# Substitutions in an antibody Fv against a DUF2442 protein

The target is a DUF2442 domain-containing protein from Cellvibrio sp. PSBB006.

Target sequence: MPELSVKKAKHIKSHILDIEFSDGEHRLVDFAPFIFSVGHPDYERYKSESGFLTFKIEDGNLNWDDYTMIFPVEDLYSGKLAR

Starting Fv, numbered sequentially along each chain: VH: DVQLQESGPSLVKPSQTLSLTCSVTGDSITKKSWSWIRKFPGNRLEYMGYVSKYDGGYYNPSLKSRISITRDTSKNQYYLDLNSVTTEDTATYYCANRSLKYWGQGTLVTVSA VL: DIVLTQSPATLSVTPGNSVSLSCRASQSIKRLLHWYQQKSHESPRLLIKFASSLVSGIPSRFSGSGSGTDFTLSINSVETEDFGMYFCQQFYGPIRTFGGGTKLEIK

Co-folded model of the target and the binder:
């Protein structure tokens, strides 16, 4: 299988996205545990739903604010966002 | 088309503050986050920090007590202030956006008595 | 800090031959790595995003591979315009870091 990439992402609720990957698989990913635990001031606006939903799909990945917040695709696929 | 241009002194004395300006054209600085990077005489690159599109400054811990990155949206400019410089701060300074896609041409700053 | 170690420091090549440049990370950065080219008196130019995605407008003779800790930039059939410095850069950690660079020079 070629490298995994994100094709689509649908907002389900709160900080949960239904992410469709290049292999046709879907994953429900909850970003709240990361966003609310990391404590970095740069991520504070993503605690609100409206700030969280500013992401774009670019280069086969989810991108918040010019790479301010970005996750490895394989972490999105596994749902394990802790770093 | 986004363009960045550094300006400021090319020579700064030890213990002084190095102050540089980045002028941005082709887009509003409120739409992106903006970085400062420097390249030392050994070709080593160091990411210094950035000012957020939301006006917060975020800095490399190695510089955090000496660095300030701010912006003036009315002039479409952002700034680097590096305090208490030494000869070790001699480098070519670049402005760039947060994702490091758009870069200025660089400006050499020499710190010398 | 995440340390990126590039090798070799200098690589001499005759135009038309192919080369590979190495970048090794001190910990896994998955694929959150970019490659840049910097020619004399110019600013860095983004070549490859996310370890393997070629930037629009960059010649197809450039390619990137790798994941985790071991990354390679390959240039098939080097041209005289390709000589200069090449840097890898990671954005996995909160502090961006760059490799020490590889100088590609024309033999």
């Amino acid at each position: 299988m070629p490298e995994l990439s994100v094709k689509k992402a649908k907002h389900i609720k709160s900080h949960i996205l239904d992410i469709e990957f290049s292999d046709g698989e879907h994953r429900l990913v909850d970003f709240a545990p990361f966003i609310f635990s990391v404590g970095h001031p740069d991520y504070e606006r993503y605690k609100s739903e409206s700030g969280f939903l500013t992401f774009k799909i670019e280069d086969g990945n989810l991108n918040w604010d010019d790479y301010t917040m970005i996750f490895p695709v394989e972490d999105l696929y596994s749902g394990k966002l802790a770093r | 088309d986004v363009q960045l241009q550094e300006s400021g002194p090319s020579l700064v004395k030890p213990s002084q503050t190095l102050s540089l300006t980045c002028s941005v054209t082709g887009d509003s600085i409120t739409k992106k986050s903006w970085s400062w990077i420097r390249k030392f005489p050994g070709n080593r690159l160091e990411y210094m920090g950035y000012v957020s599109k939301y006006d917060g400054g975020y800095y490399n811990p190695s510089l955090k007590s000496r660095i300030s990155i701010t912006r003036d949206t009315s002039k479409n400019q952002y700034y680097l202030d590096l305090n208490s410089v030494t000869t070790e701060d001699t480098a070519t300074y670049y402005c760039a956006n947060r994702s490091l896609k758009y870069w200025g041409q660089g400006t050499l700053v020499t710190v010398s008595a | 800090d995440i340390v990126l170690t590039q090798s070799p420091a200098t690589l001499s090549v005759t135009p038309g031959n192919s080369v590979s440049l190495s970048c090794r990370a001190s910990q896994s950065i998955k694929r959150l790595l970019h490659w840049y080219q910097q020619k004399s008196h110019e600013s860095p130019r983004l070549l490859i995003k996310f370890a393997s995605s070629l930037v629009s407008g960059i010649p197809s003779r450039f390619s990137g591979s790798g994941s985790g800790t071991d990354f390679t930039l390959s240039i098939n059939s080097v041209e005289t315009e390709d000589f200069g410095m090449y840097f890898c850069q990671q954005f996995y950690g909160p502090i961006r870091t760059f490799g020490g660079g590889t100088k590609l020079e024309i033999k």

Every structure and binding effect here is computed rather than measured.

## Round 1

Q: Could VH S99K with VL S53K weaken the interaction with the target?

A: Unlikely; the pair is predicted to strengthen it, and replaces the starting design as the reference. VH Ser99 hydrogen-bonds to target Asp66, whereas the longer lysine forms salt bridges with both Asp66 and Glu58. VL Lys53 reaches target Asp59, where serine had no steady contact. Positive charge probably suits this acidic surface.

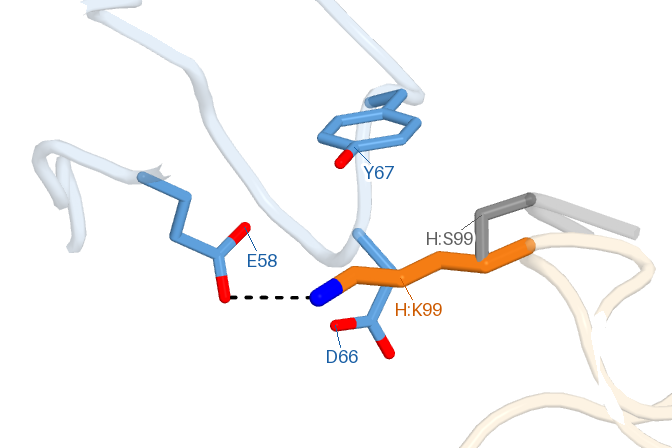
VH S99K beside target Glu58, Asp66 and Tyr67, with the old side chain gray, the new one orange and target residues blue. Each close-up shows one of several predicted models, with close polar atoms joined by dashes; the text counts only contacts that most of the models share.

## Round 2

Q: What do VH Y58L, VL K53N and VL R96M do to affinity?

A: Nothing meaningful; predicted affinity holds steady, and the reference stays. VH Leu58 only grazes target His40, VL Asn53 only grazes target Asp59, and VL Met96 loses arginine's hydrogen bond to the target Tyr67 backbone. A new bond from VH Ser52 to target Asp42 may partly compensate.

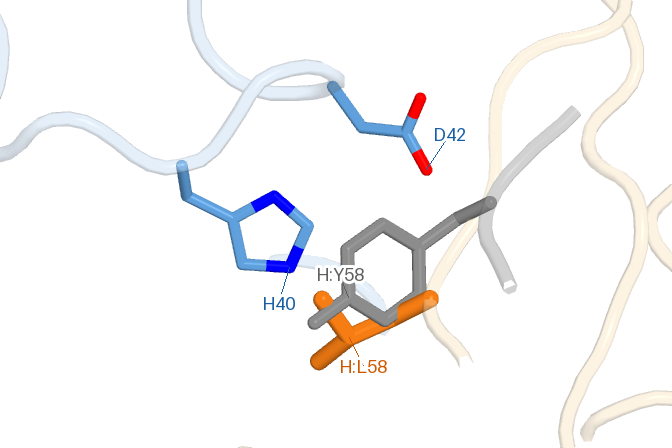
VH Y58L beside target His40 and Asp42.

## Round 3

Q: Do VH K53T and Y58F, with VL L32F and F50V, sacrifice binding strength?

A: Yes, predicted strength falls sharply. No reliable pose emerges, so only the old contacts offer clues. In the reference, VH Lys53 pairs with target Asp65, and VL Phe50 lies against target Asp59, Asn61, Tyr67 and Ile70, a patch valine may be too small to cover.

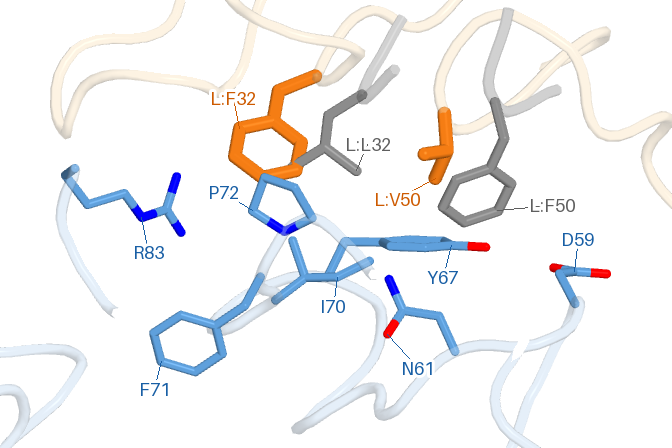
VL F50V and L32F, with target residues including Tyr67, Ile70 and Pro72.

## Round 4

Q: True or false: VH S33P with VL K30H would boost affinity.

A: False; predicted affinity stays level, and neither is kept. VH Pro33 adds packing against target Asp66, while VL His30 trades lysine's salt bridge to target Asp75 for contact with Glu74. Gains and losses may cancel.

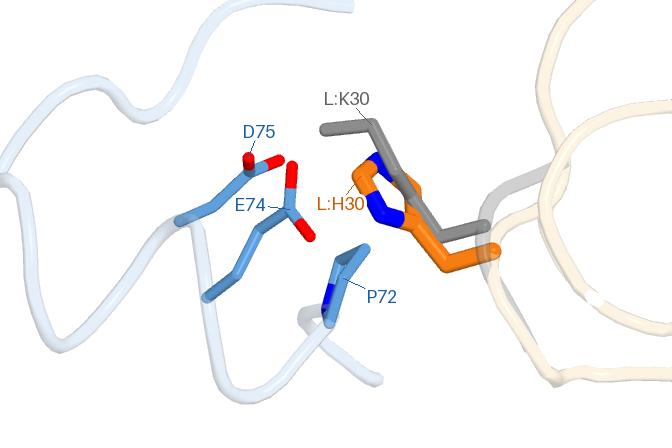
VL K30H beside target Pro72, Glu74 and Asp75.

## Round 5

Q: Is the variant with VH R98Y, VL L32I and VL Y92F a stronger binder than the reference, or a weaker one?

A: A much weaker one, by prediction. VH Tyr98 gives up arginine's salt bridge to target Asp42 and hydrogen bond to Thr68. VL Ile32 loses target Ile70, and VL Phe92 keeps its backbone bond to target Arg83 but stops packing there. Any of these losses could contribute.

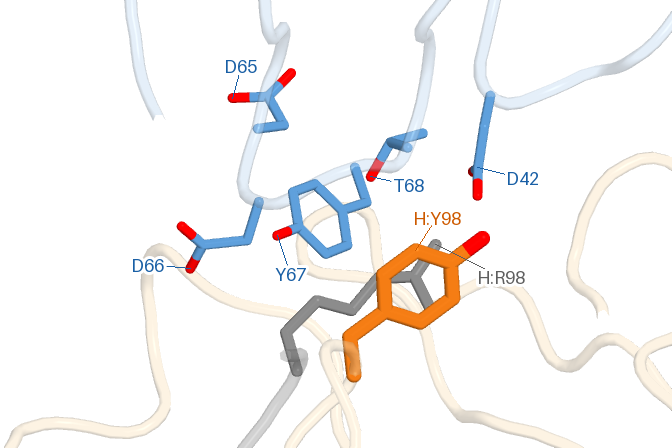
VH R98Y, with target residues including Asp42, Asp66 and Thr68.

## Round 6

Q: Could VL F50Y with VL F91Y weaken the interaction?

A: Yes, it is expected to weaken greatly. VL Tyr91 retains contact with target Tyr67 and Ile70, but VL Tyr50 leaves that patch for target Glu3, Val73 and Glu74. Its hydroxyl may fit poorly in the original site, and its new hydrogen bonds apparently fail to compensate.

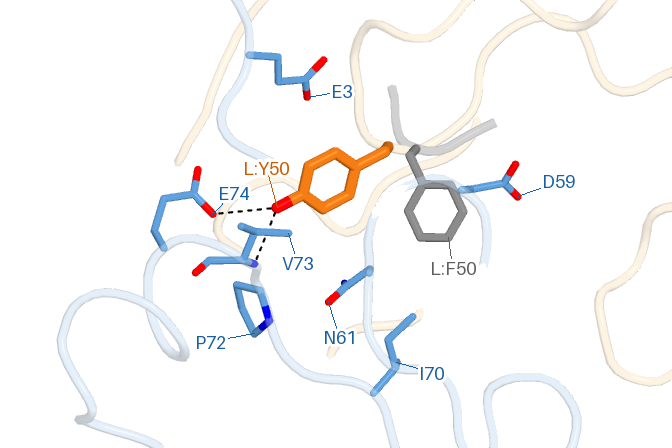
VL F50Y, with target residues including Glu3, Ile70, Val73 and Glu74.

## Round 7

Q: What do VH I29V, VH K32R and VL F91L do to affinity?

A: They raise predicted affinity, and this variant becomes the reference. VL Leu91 touches target Tyr67 and Ile70 as phenylalanine did, so a ring seems unnecessary. VH Arg32 brushes target Asp66, VH Val29 makes no lasting contact, and VH Tyr54 gains a hydrogen bond to target Asp65. These small changes do not clearly explain the gain.

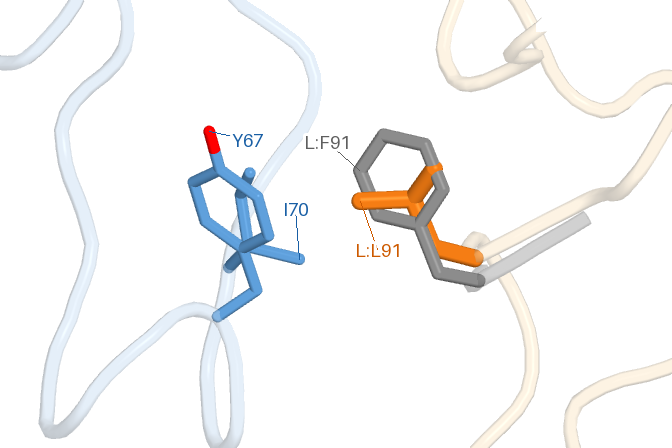
VL F91L beside target Tyr67 and Ile70.

## Round 8

Q: Do VH T30K, S33P and Y54Q, with VL G93Q, sacrifice binding strength?

A: No, predicted strength improves, and all four join the reference. VH Gln54 hydrogen-bonds to target Arg45, whereas tyrosine bonded to Asp65. VH Pro33 rests on target Asp66, and the unchanged VH Tyr58 gains a hydrogen bond to target Asp42. VH Lys30 and VL Gln93 make no steady contact. Proline also appeared in the level result of round 4, so it cannot simply take the credit.

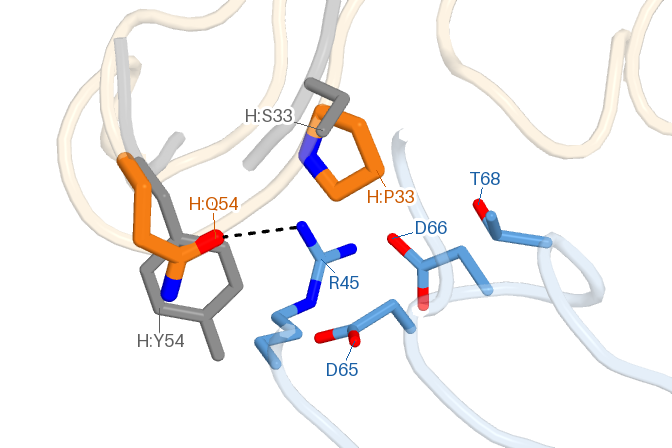
VH Y54Q and S33P beside target Arg45, Asp65, Asp66 and Thr68.

## Round 9

Q: True or false: VH Y58H with VL K30H and L91F would boost affinity.

A: False; computed affinity goes down. VH His58 loses tyrosine's packing on target His40 and Pro41 and its hydrogen bond to Asp42. VL His30 exchanges the salt bridge to target Asp75 for a hydrogen bond to Glu74, while VL Phe91 still meets target Tyr67. The thinner VH contact is one plausible cause.

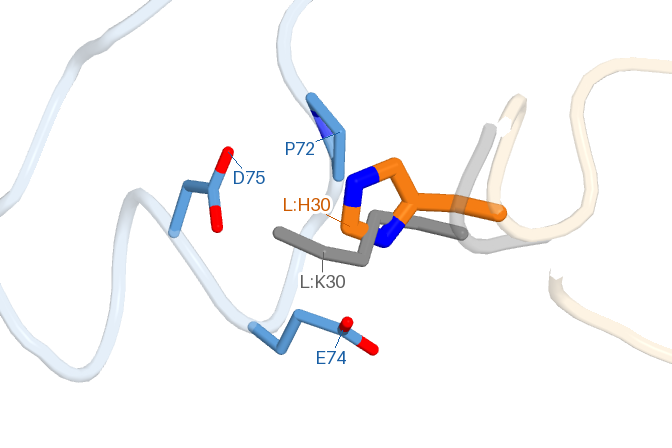
VL K30H beside target Pro72, Glu74 and Asp75.

## Round 10

Q: Do VH R32K and K99R, with VL R31V and F50L, make a stronger binder than the reference, or a weaker one?

A: A far weaker one is predicted, with no dependable pose. The VH substitutions preserve charge, but VL Val31 cannot reproduce arginine's salt bridges to target Glu3 and Glu74. VL Leu50 also removes the ring that covered target Tyr67 and Ile70. Both are suspects, though neither is isolated.

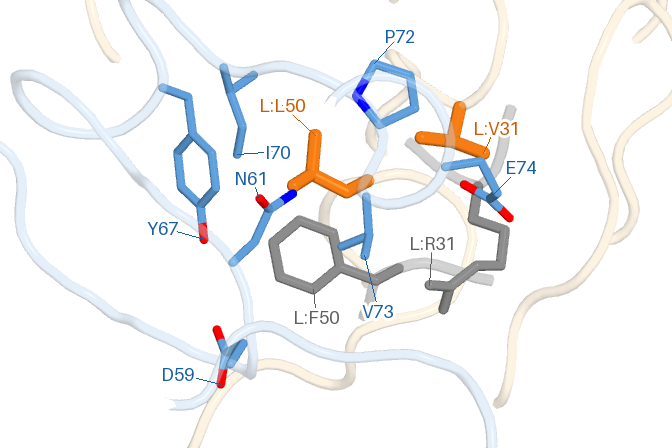
VL F50L and R31V, with target residues including Tyr67, Ile70 and Glu74.

## Round 11

Q: Could VL K30Y with VL K53Q weaken the interaction?

A: Unlikely; modelled binding stays similar, and the reference stands. VL Tyr30 keeps contact with target Pro72 and replaces the salt bridge to Asp75 with a hydrogen bond. VL Gln53 bonds to the backbone of target Asp59, where lysine packed. Neutral hydrogen-bonding groups seem adequate here.

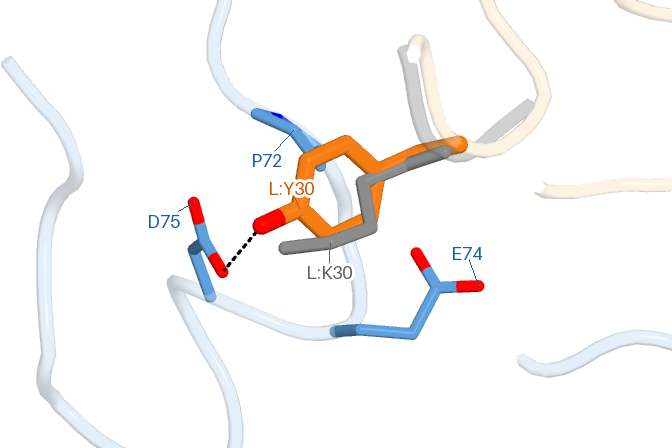
VL K30Y beside target Pro72, Glu74 and Asp75.

## Round 12

Q: What do VL R31I, K53I and Y92V do to affinity?

A: They lower predicted affinity steeply. The pose shifts, and none of the new residues holds a steady contact. Gone are the salt bridges from VL Arg31 to target Glu3 and Glu74, the packing of VL Lys53 on target Asp59, and that of VL Tyr92 on target Pro72 and Arg83. Short hydrophobic branches probably lack the necessary reach and polarity.

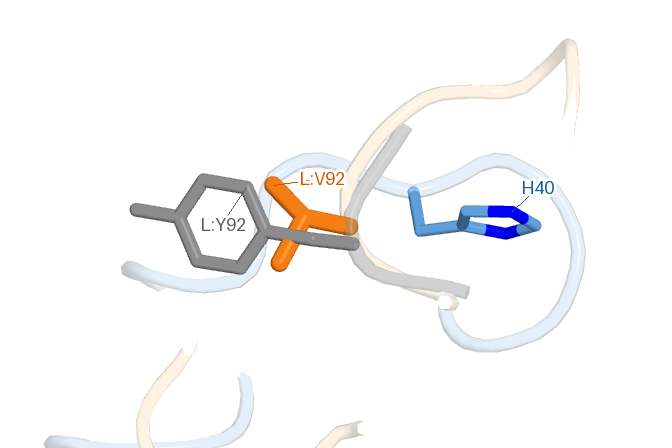
VL Y92V with target His40, the old binder overlaid on the new pose.

## Round 13

Q: Do VH R32G and S52D, with VL K53R, sacrifice binding strength?

A: Yes, predicted strength drops. VH Gly32 removes a like-charge approach to target Lys56, but also a salt bridge to Asp66. VH Asp52 pairs with target Arg45, while VH Gln54 loses that partner. VL Arg53 adds a bond to the target Asp59 backbone. The new interactions apparently do not repay those lost.

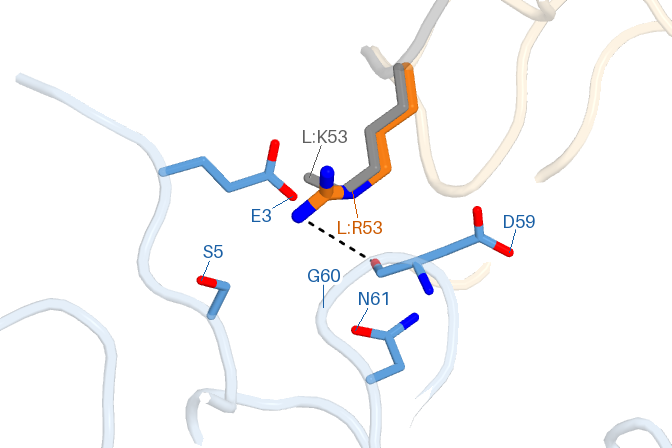
VL K53R, with target residues including Glu3, Asp59 and Asn61.

## Round 14

Q: True or false: VL R31I with VL L91N would boost affinity.

A: False; affinity is expected to fall. VL Ile31 leans on target Pro72 instead of pairing with Glu3 and Glu74. VL Asn91 swaps packing on target Tyr67 for a bond to its backbone. Lost charge pairing and lost hydrophobic contact may both matter.

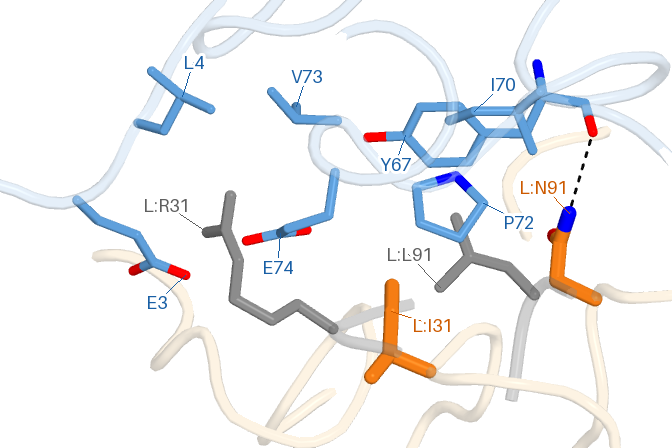
VL R31I and L91N, with target residues including Glu3, Tyr67, Pro72 and Glu74.

## Round 15

Q: Which better describes VH Y50F and Y58R with VL L32Y and Y92F: stronger than the reference, or weaker?

A: Much weaker, by prediction. VH Phe50 and VH Arg58 both lose the hydrogen bonds their tyrosines made to target Asp42. VL Phe92 loses target Arg83 and scarcely reaches Pro72. VL Tyr32 keeps leucine's packing and adds a bond to target Asn61, seemingly too little in return.

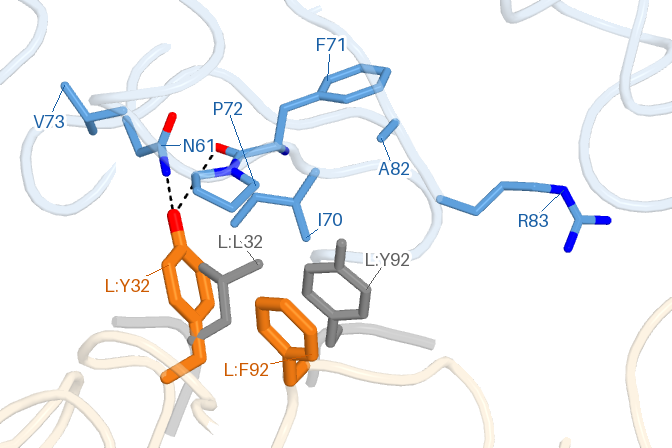
VL L32Y and Y92F, with target residues including Asn61, Ile70, Pro72 and Arg83.

## What the predictions favor

The best design is the round 8 reference, predicted to bind far better than the start. It carries VH I29V, T30K, K32R, S33P, Y54Q and S99K, with VL S53K, F91L and G93Q.

Final sequence: VH: DVQLQESGPSLVKPSQTLSLTCSVTGDSVKKRPWSWIRKFPGNRLEYMGYVSKQDGGYYNPSLKSRISITRDTSKNQYYLDLNSVTTEDTATYYCANRKLKYWGQGTLVTVSA VL: DIVLTQSPATLSVTPGNSVSLSCRASQSIKRLLHWYQQKSHESPRLLIKFASKLVSGIPSRFSGSGSGTDFTLSINSVETEDFGMYFCQQLYQPIRTFGGGTKLEIK

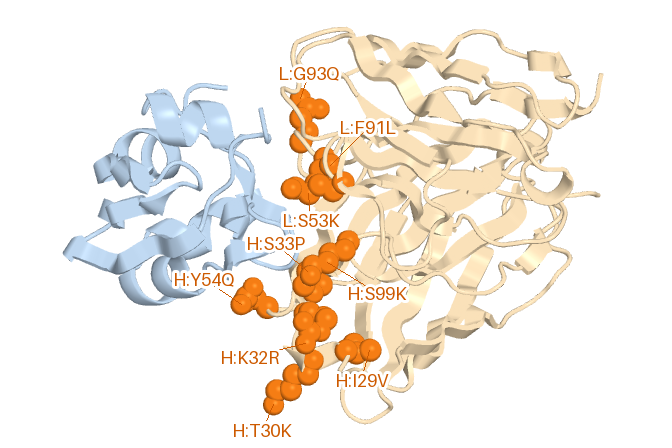
The final complex, with the target pale blue, the binder pale orange and substituted side chains as orange spheres.

The predictions favor hydrophobic cover over target Tyr67, Ile70 and Pro72, supplied by VL Phe50, Leu32, Leu91 and Tyr92. Around it they favor positive side chains facing acids: VH Lys99 at target Glu58, VH Arg32 at target Asp66, VH Lys53 at target Asp65, and VL Arg31 at target Glu3 and Glu74. VH Tyr50 and Tyr58 supply hydrogen bonds to target Asp42, and VH Arg98 one to target Thr68. VL positions 30 and 53 appear more forgiving and can accept neutral polar residues.

Because substitutions always come in groups here, each position's role is an inference. Still, every variant that alters VL Phe50, Leu32 or Tyr92 is predicted to bind far worse, even when the change is conservative, and every one that makes VL Arg31 hydrophobic loses ground. The predictions favor leaving those four alone, and avoiding trades of established packing or salt bridges at those sites for a new hydrogen bond.